# Refining a minibinder against a plant leucine-rich repeat protein

The target is a leucine-rich repeat-containing N-terminal plant-type domain-containing protein from Pentapetalae; the sequence used may be one domain of it. The binding site spans a row of strands and their adjoining loops, with charged side chains in the middle and aromatic patches on either side.

Target sequence: MTTSLALSSLALIAFWASLAAGNADGDALTALKQSLSDPDHALDSWDPNLVNPCTWFHITCNSNNRVVRLDLAGLNLGGVLVPQLGNLDTLQYLELFKNNIQGSIPAELGNLKSLLSFDLYNNNISGTIPPALGNLKQLLFLRLNENPLLSGAVPPEILSLPNLRQLDVSSTGVAGAPPAPAAFR

Starting minibinder, 92 residues: MSAEELYSEENARRLVQDLEALQELVEEARERLEEEGEDAIIPLYDFVNMLFEVASKEVEDLEEYQEAKEAAFELSILADAAFQEAIAEEAE

Predicted complex (target, then binder):
């Protein structure tokens, strides 16, 4: 009896935990949608009433219905990023390039421990590169190029990332950044 | 066919409309990864991003989008596996 009831309770707890994790991903993405300007209605499929975001356009989930890709490239999006993006702890690909996104990079993106690819190039991002991105030990690509208002320096914590294959800060205000593709630098 | 020709935007537009051709690309990408190693990995990741960009902008039907997405995601899984092998070889 006690063992049988305990197993039933664990299964129910696991069911509710799985549902809550899917809702948490959807909540983070809904916060992003509310902060972004979306004149072309690219995010209209993002329905917070669904149990998880895995059928939304631009969203790819794993087999546990957790978000692994956010693909928002080239969608004429403006507005600003939100700290809640740091709650997408299974996210592997954050692809935001070729938009009009403004504001700073939230330091909370350093919480994305599974992140392999972070592309924010060709936007209007400002501020500095958060040192917290040095927590992303799995990161392969960090491409922040073509953000003219981005400033400061590349934090040393990022330069020492063990798996980093591409770091691009060209056409930014970051110290030592090369200009747009030209014959030199 | 070079990686530049295979992984072009023109080819991405064709492939998001043609799931069978996209599945054939998965096998060609597997062969390139086996033959060229790490030199094939970065171009494949970039092409996956292009496939998702094109699908997001040009595929209007949600079911067709999901099919294109699943096939494109398979390519990123192949790239991840190849990259993990490259990291392991570097550690030796």
């Amino acid at each position: 009896m006690t063992t049988s009831l305990a197993l039933s309770s664990l299964a129910l707890i696991a069911f509710w935990a799985s549902l809550a994790a899917g809702n948490a991903d959807g909540d983070a993405l809904t916060a992003l949608k509310q902060s972004l300007s979306d004149p072309d209605h690219a995010l209209d499929s993002w329905d917070p009433n669904l149990v998880n975001p895995c059928t939304w356009f631009h969203i790819t989930c794993n087999s546990n219905n957790r978000v692994v890709r956010l693909d928002l490239a080239g969608l004429n999006l403006g507005g600003v990023l939100v700290p809640q993006l740091g709650n997408l702890d299974t996210l592997q690909y954050l692809e935001l390039f070729k938009n009009n996104i403004q504001g700073s990079i939230p330091a909370e993106l350093g919480n994305l421990k599974s992140l392999l690819s972070f592309d924010l190039y060709n936007n209007n991002i400002s501020g500095t590169i958060p040192p917290a991105l040095g927590n992303l030990k799995q990161l392969l690509f960090l491409r922040l190029n073509e953000n003219p208002l981005l400033s400061g320096a590349v934090p040393p914590e990022i330069l020492s990332l063990p798996n980093l294959r591409q770091l691009d800060v060209s056409s930014t205000g970051v110290a030592g950044a090369p200009p747009a593709p030209a014959a030199f630098r | 066919m070079s990686a530049e020709e295979l992984y072009s935007e023109e080819n991405a537009r064709r492939l998001v409309q043609d799931l069978e051709a996209l599945q054939e690309l998965v096998e060609e990408a597997r062969e390139r990864l086996e033959e060229e190693g790490e030199d094939a990995i970065i171009p494949l990741y970039d092409f996956v991003n292009m496939l998702f960009e094109v699908a997001s902008k040009e595929v209007e039907d949600l079911e067709e989008y999901q099919e294109a997405k699943e096939a494109a995601f398979e390519l990123s899984i192949l790239a991840d596996a190849a990259f993990q092998e490259a990291i392991a070889e570097e550690a030796e």

The binder meets this site with helices 4 and 5. On helix 4, Asn49 hydrogen-bonds to the target's Arg69, Glu95 and Asp119, while Ile42 and Tyr45 rest against target Phe141. Helix 5 stretches from the target's Phe57 loop to its Arg165.

Every structure and outcome described here is a computational prediction, and no binding has been measured. Each variant is compared with the baseline, the best design up to that point.

## 1. E53Q, K69I and F73Y

With E53Q, K69I and F73Y, the variant ranks lower than the starting design. On helix 4, neutral Gln53 still touches target Ala73 but gives up the salt bridge to Lys98. On helix 5, Ile69 cannot supply the lysine's hydrogen bond to the backbone of target Ile59, and Tyr73 loses contact with target Arg69. The missing polar interactions are a plausible cause, though the edits cannot be separated.

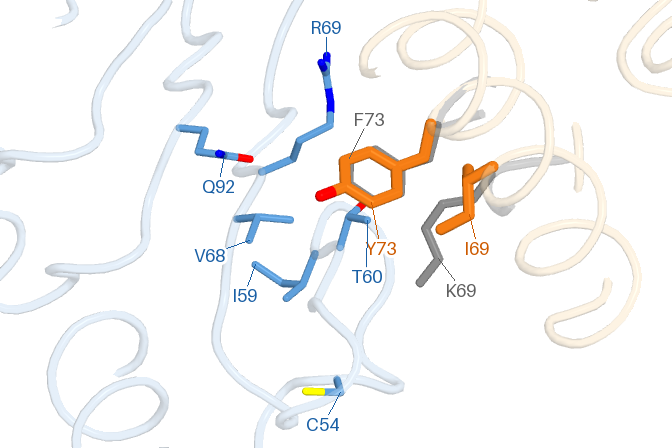
F73Y and K69I near target Ile59, Thr60, Val68 and Arg69, with old side chains gray, new ones orange and target residues blue. The close-ups each come from a single predicted structure, whose polar contacts are dashed; some don't hold up in repeat predictions, and the text doesn't count them.

## 2. L62Y and Y65D

Combining L62Y with Y65D makes a far poorer predicted binder. In the baseline, Leu62 and Tyr65 of helix 5 both lie against target Phe57, and Tyr65 hydrogen-bonds to the backbone of target His58. The variant cannot be placed reliably, so its contacts are unknown. A small, charged aspartate is probably ill suited to covering an aromatic ring.

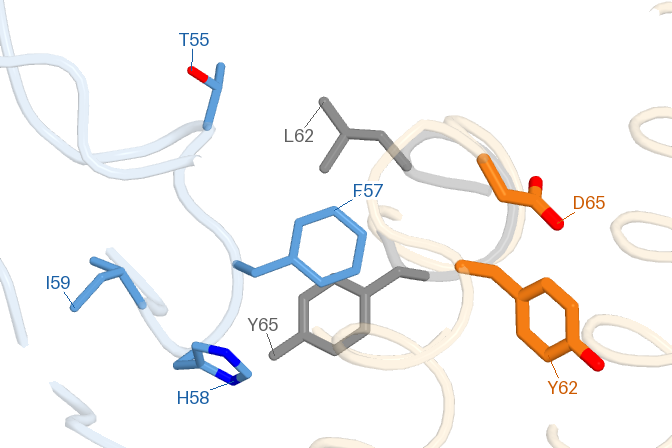
Y65D and L62Y, overlaid on the baseline pose beside target Phe57 and His58.

## 3. E38A and K57D

Predicted affinity falls steeply with E38A and K57D. These positions lie at opposite ends of helix 4, where Glu38 pairs with target Arg165 and Lys57 leans on target Gly74. Alanine cannot form a salt bridge, and aspartate both shortens the lysine and reverses its charge. Either could matter, but the prediction settles on no dependable arrangement.

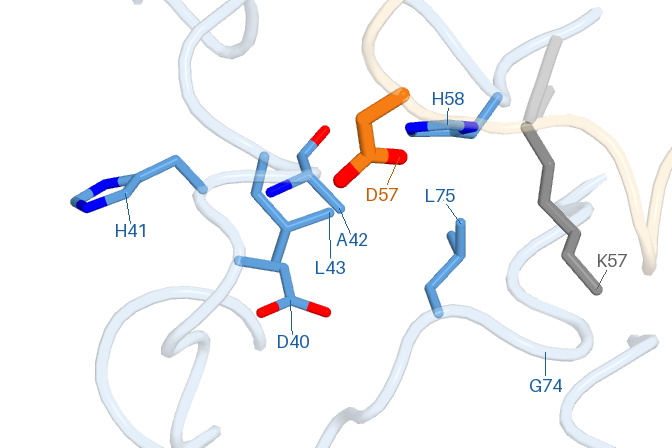
K57D, superimposed on the baseline pose near target Asp40, His58 and Gly74.

## 4. F52L and E53R

The modelled interface deteriorates sharply under F52L and E53R. The binder's Phe52 had covered target Arg69 and Asp71, while Glu53 paired with target Lys98. Arginine would bring a positive charge toward that lysine, so repulsion is a reasonable inference, although the new complex is too uncertain to inspect.

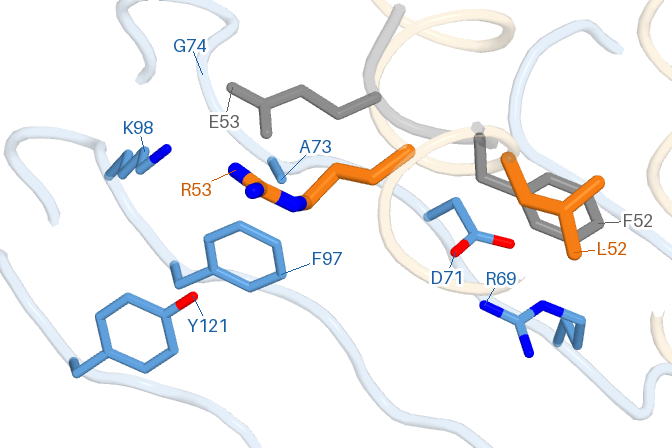
E53R and F52L, laid onto the baseline pose by target Arg69, Asp71 and Lys98.

## 5. F52W, E53L and F83W

The variant carrying F52W, E53L and F83W ranks far lower. Trp52 retains the contacts with target Arg69 and Asp71, but Leu53 forfeits the salt bridge to Lys98. On helix 5, Trp83 stays against target Leu140 and Arg165 while losing Asn163. The hydrogen bond from binder Ser56 to target His58 also disappears. Both the lost charge and the bulkier rings may contribute.

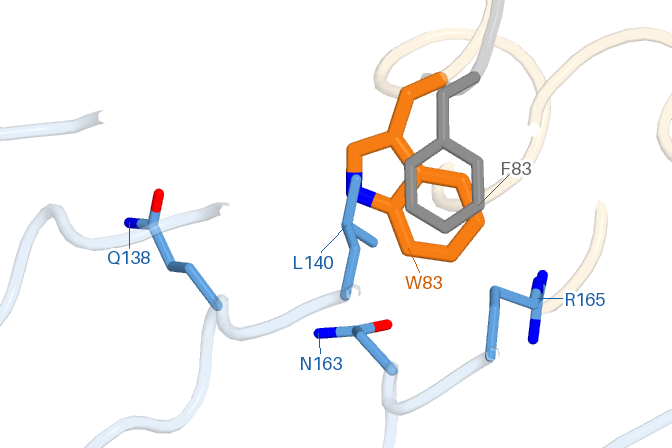
F83W among target Leu140, Asn163 and Arg165.

## 6. F52L, E53R and I87G

When F52L and E53R are joined by I87G, the modelled interaction is again much weaker than the baseline's, and no trustworthy binding mode emerges. Glycine removes the helix 5 side chain that met target Asn163, and it tends to loosen helices. Since the other two edits already fare badly together, this says little about position 87.

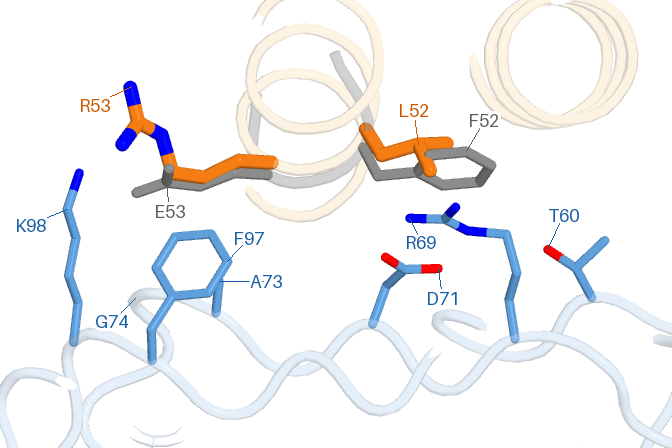
E53R and F52L, overlaid on the baseline pose near target Arg69, Asp71, Ala73 and Lys98.

## 7. A3L

The single edit A3L yields a better predicted binder, which becomes the baseline. Position 3 lies in helix 1, and neither alanine nor leucine makes lasting contact with the target. Leucine might help the binder's own fold, but the contacts do not explain the gain.

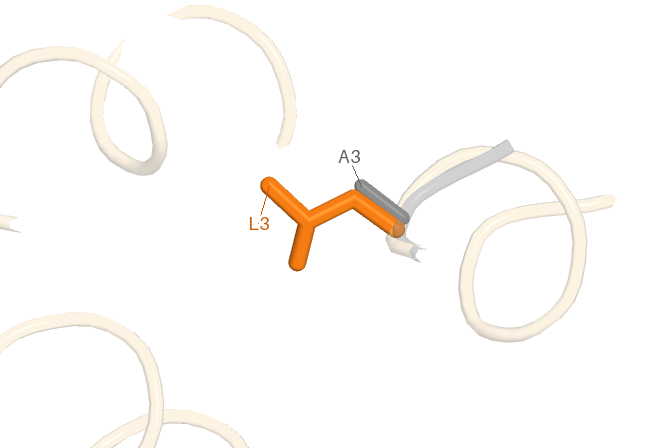
A3L, with no target residue near enough to be drawn.

## 8. Y65H and Q66D

Y65H and Q66D together cause a large fall in predicted affinity. In the baseline, Tyr65 engages target Phe57 and His58, and Gln66 hydrogen-bonds to the backbone of target Thr55. Histidine offers a smaller, more polar ring, while aspartate is shorter than glutamine and lacks its hydrogen-bond donor. The hold on this loop probably suffers, though the variant's placement is unresolved.

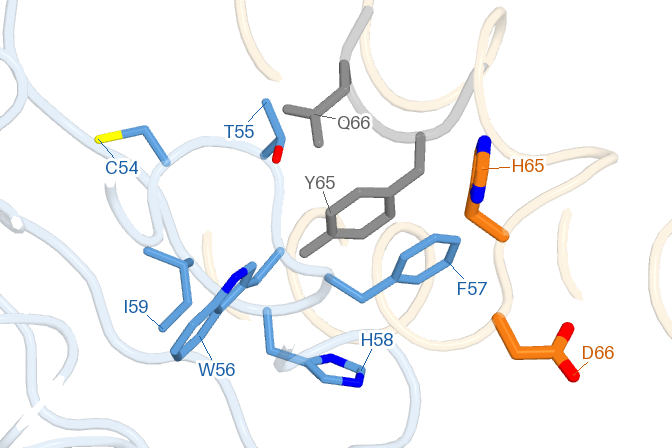
Y65H and Q66D, superimposed on the baseline pose along target Thr55, Phe57 and His58.

## 9. F52M and S76N

With F52M and S76N the modelled interface improves, and both edits join A3L in the baseline. Met52 touches target Asp71 but no longer Arg69. On helix 5, Asn76 hydrogen-bonds to target Arg69 and rests on Tyr93, as Ser76 does in the preceding baseline.

Nearby, binder Lys69 gains a hydrogen bond to the backbone of target Trp56, binder Phe73 exchanges target Arg69 for Asn62, and binder Ile87 leaves Asn163. The helices may settle more comfortably around Arg69, but neither edit can be credited alone.

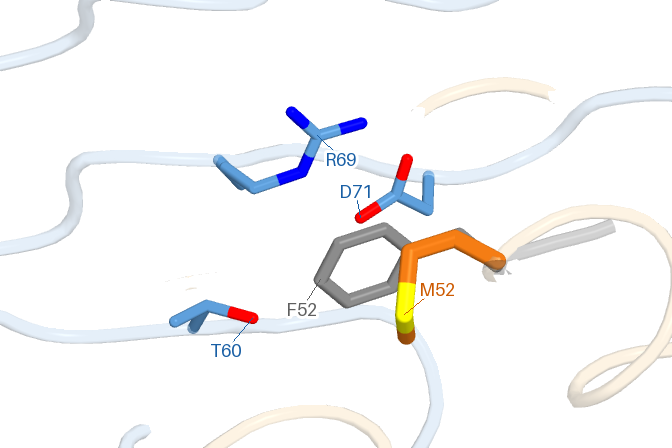
F52M beside target Thr60, Arg69 and Asp71.

## 10. N76P

Introducing N76P makes the modelled interaction much weaker. The hydrogen bond to target Arg69 is gone, and Pro76 only grazes Tyr93. Proline also lacks the backbone NH that a helix uses for its own hydrogen bonding, so distortion of helix 5 may compound the loss.

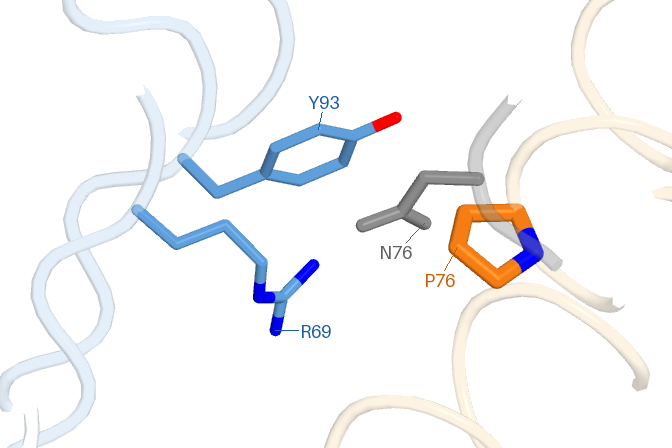
N76P next to target Arg69 and Tyr93.

## 11. N49E, E53D and K57L

A far poorer predicted binder results from N49E, E53D and K57L, with no well-defined position on the target. The neutral amide of binder Asn49 can accept a hydrogen bond from target Arg69 while donating to Glu95 and Asp119; glutamate would probably repel those acids. The accompanying edits shorten the reach toward target Lys98 and replace the lysine beside Gly74, so the cause may be shared.

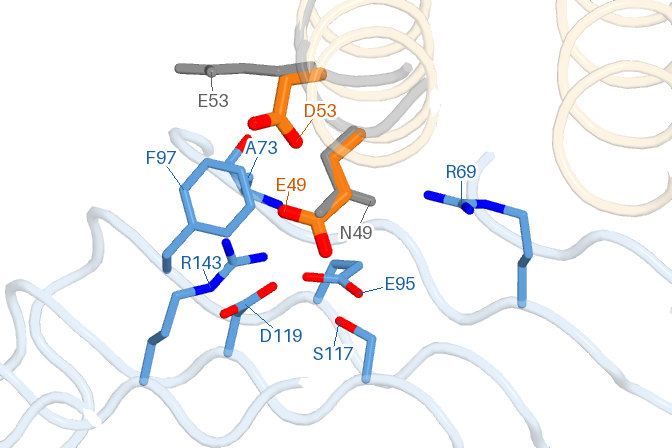
N49E and E53D, laid onto the baseline pose near target Arg69, Ala73, Glu95 and Asp119.

## 12. L62V

Predicted affinity is essentially unchanged by L62V, and the baseline keeps leucine. Valine sits against target Phe57 just as leucine does, suggesting that a smaller hydrophobic side chain suffices at this edge of the site.

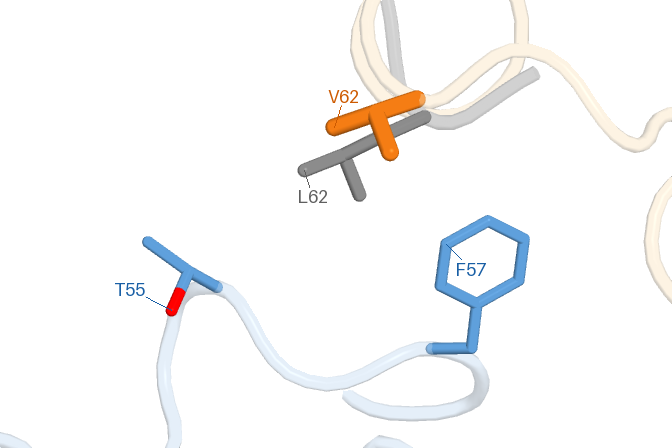
L62V beside target Thr55 and Phe57.

## 13. A68V, I77L and F83M

Predicted affinity rises with A68V, I77L and F83M, and all three helix 5 edits are carried forward. Positions 68 and 77 make no persistent target contact before or after. Met83 keeps target Leu140 and Arg165 but releases Asn163, which binder Ile87 now touches again; binder Phe73 loses Asn62. Flexible methionine may fit this patch better than a rigid ring, or the other edits may help through the binder's fold.

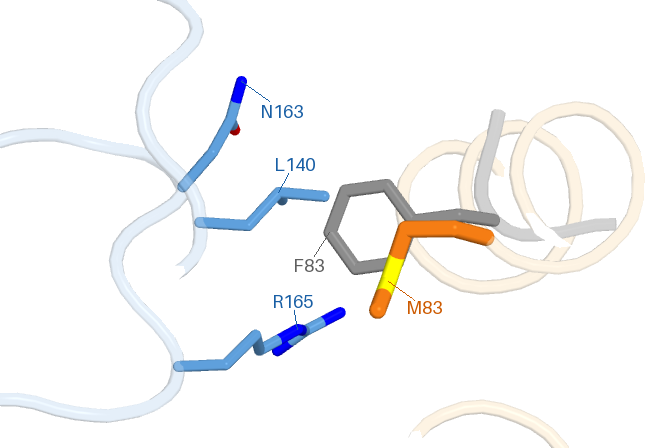
F83M with target Leu140, Asn163 and Arg165.

## 14. Y65F

The Y65F variant ranks about level with the baseline and is not adopted. Removing the hydroxyl eliminates the hydrogen bond to the backbone of target His58, yet the ring remains against Phe57 and His58, and binder Phe73 regains target Asn62. The ring therefore appears to supply most of what position 65 contributes.

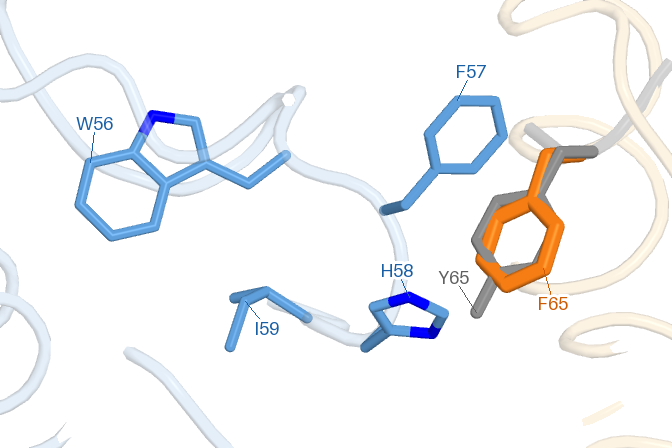
Y65F alongside target Phe57 and His58.

## 15. Y65F, K69P and M83F

Under Y65F, K69P and the reversion M83F, the modelled interface deteriorates greatly. Binder Lys69 had hydrogen-bonded to the backbone of target Cys54, Trp56 and Ile59, whereas Pro69 retains only the contact with Thr60. Binder Phe83 takes target Asn163 back from Ile87, and Phe73 shifts from target Thr60 to Asn62. Because Y65F alone is neutral and Phe83 served in earlier baselines, proline is the likeliest cause, removing an ammonium group suited to backbone carbonyls and perhaps bending the helix.

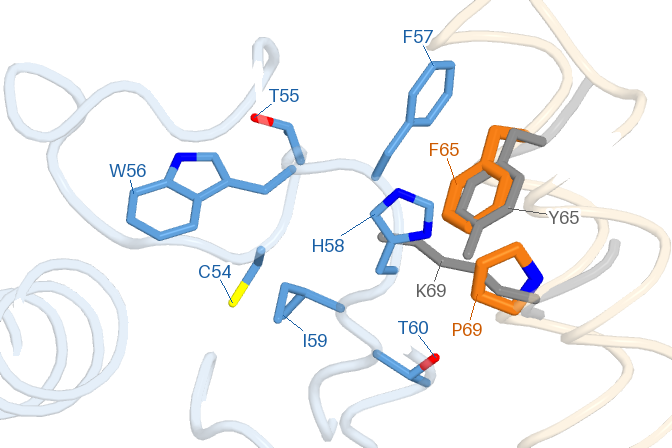
Y65F and K69P against the target segment from Cys54 to Thr60.

## 16. D61E, Y65F and D80Q

The modelled interaction holds steady with D61E, Y65F and D80Q, so the baseline stands. Position 61, in a binder loop, merely brushes target Phe57 with either acid, and Phe65 again keeps its ring contacts without the hydrogen bond. Gln80 on helix 5 preserves the hydrogen bond to target Tyr93, adds another to Gln92 and touches Leu116. Extra contacts evidently need not raise a design's rank.

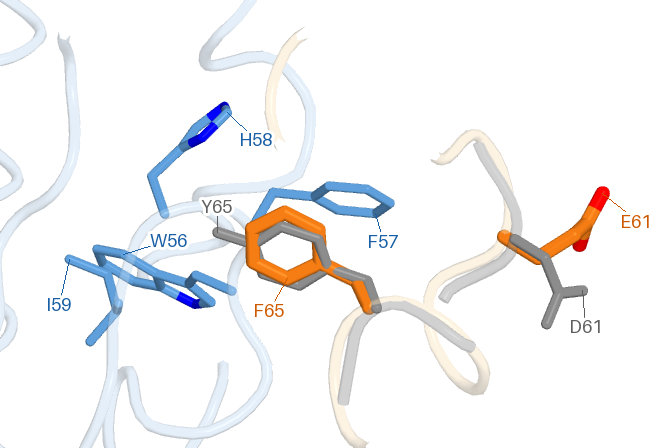
Y65F and D61E near target Trp56, Phe57 and His58.

## 17. E53D

On its own, E53D ranks far lower and is discarded. Binder Glu53 lies across target Ala73 and forms a salt bridge with Lys98, while Asp53 maintains no contact with the target. The charge is the same and the side chain is just one methylene shorter, which suggests that reach is critical here.

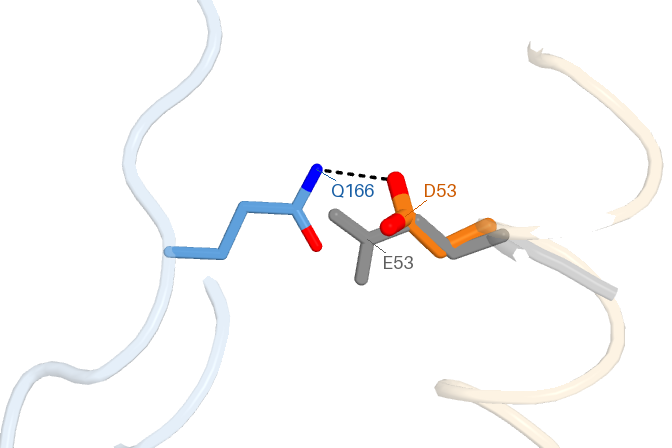
E53D, with the previous binder laid onto the variant's pose and target Gln166 drawn.

## The final design

The best design is variant 13, which carries A3L, F52M, A68V, S76N, I77L and F83M and is a far better predicted binder than the starting design.

Final sequence: MSLEELYSEENARRLVQDLEALQELVEEARERLEEEGEDAIIPLYDFVNMLMEVASKEVEDLEEYQEVKEAAFELNLLADAAMQEAIAEEAE

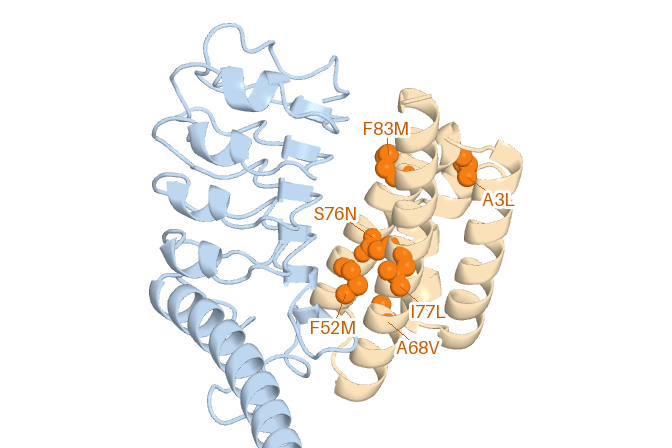
The whole final complex, with the target pale blue, the binder pale orange and side chains that differ from the start as orange spheres.

## What this target wants from a binder

At the charged center, the predictions favor polar side chains matched in both chemistry and length. The clearest case is binder Glu53, which reaches target Lys98: every variant that replaces it ranks lower, even with aspartate as the only edit. The best design also keeps neutral Asn49 among target Arg69, Glu95 and Asp119, and a hydrogen-bonding residue at 76 for Arg69. Binder Asp46 and Glu90 pair with target Arg143 and Arg165, respectively, although no variant tests them.

Around the target's Phe57 loop, the favored binder residues are leucine or valine at 62, tyrosine or phenylalanine at 65, and Gln66 and Lys69 to bond with the target backbone. Across the site, binder Ile42 and Tyr45, also untested, join Met83 in covering the hydrophobic patch at target Leu140 and Phe141. Methionines at 52 and 83 appear in higher-ranking variants, though always with other edits, and changes away from the interface, such as A3L, can also help.

The predictions argue against prolines within helix 5 and against shortening Glu53 or removing its charge. On the less direct evidence of combined edits, they also disfavor acidic side chains at binder positions 49, 57, 65 and 66, and tryptophans at 52 and 83.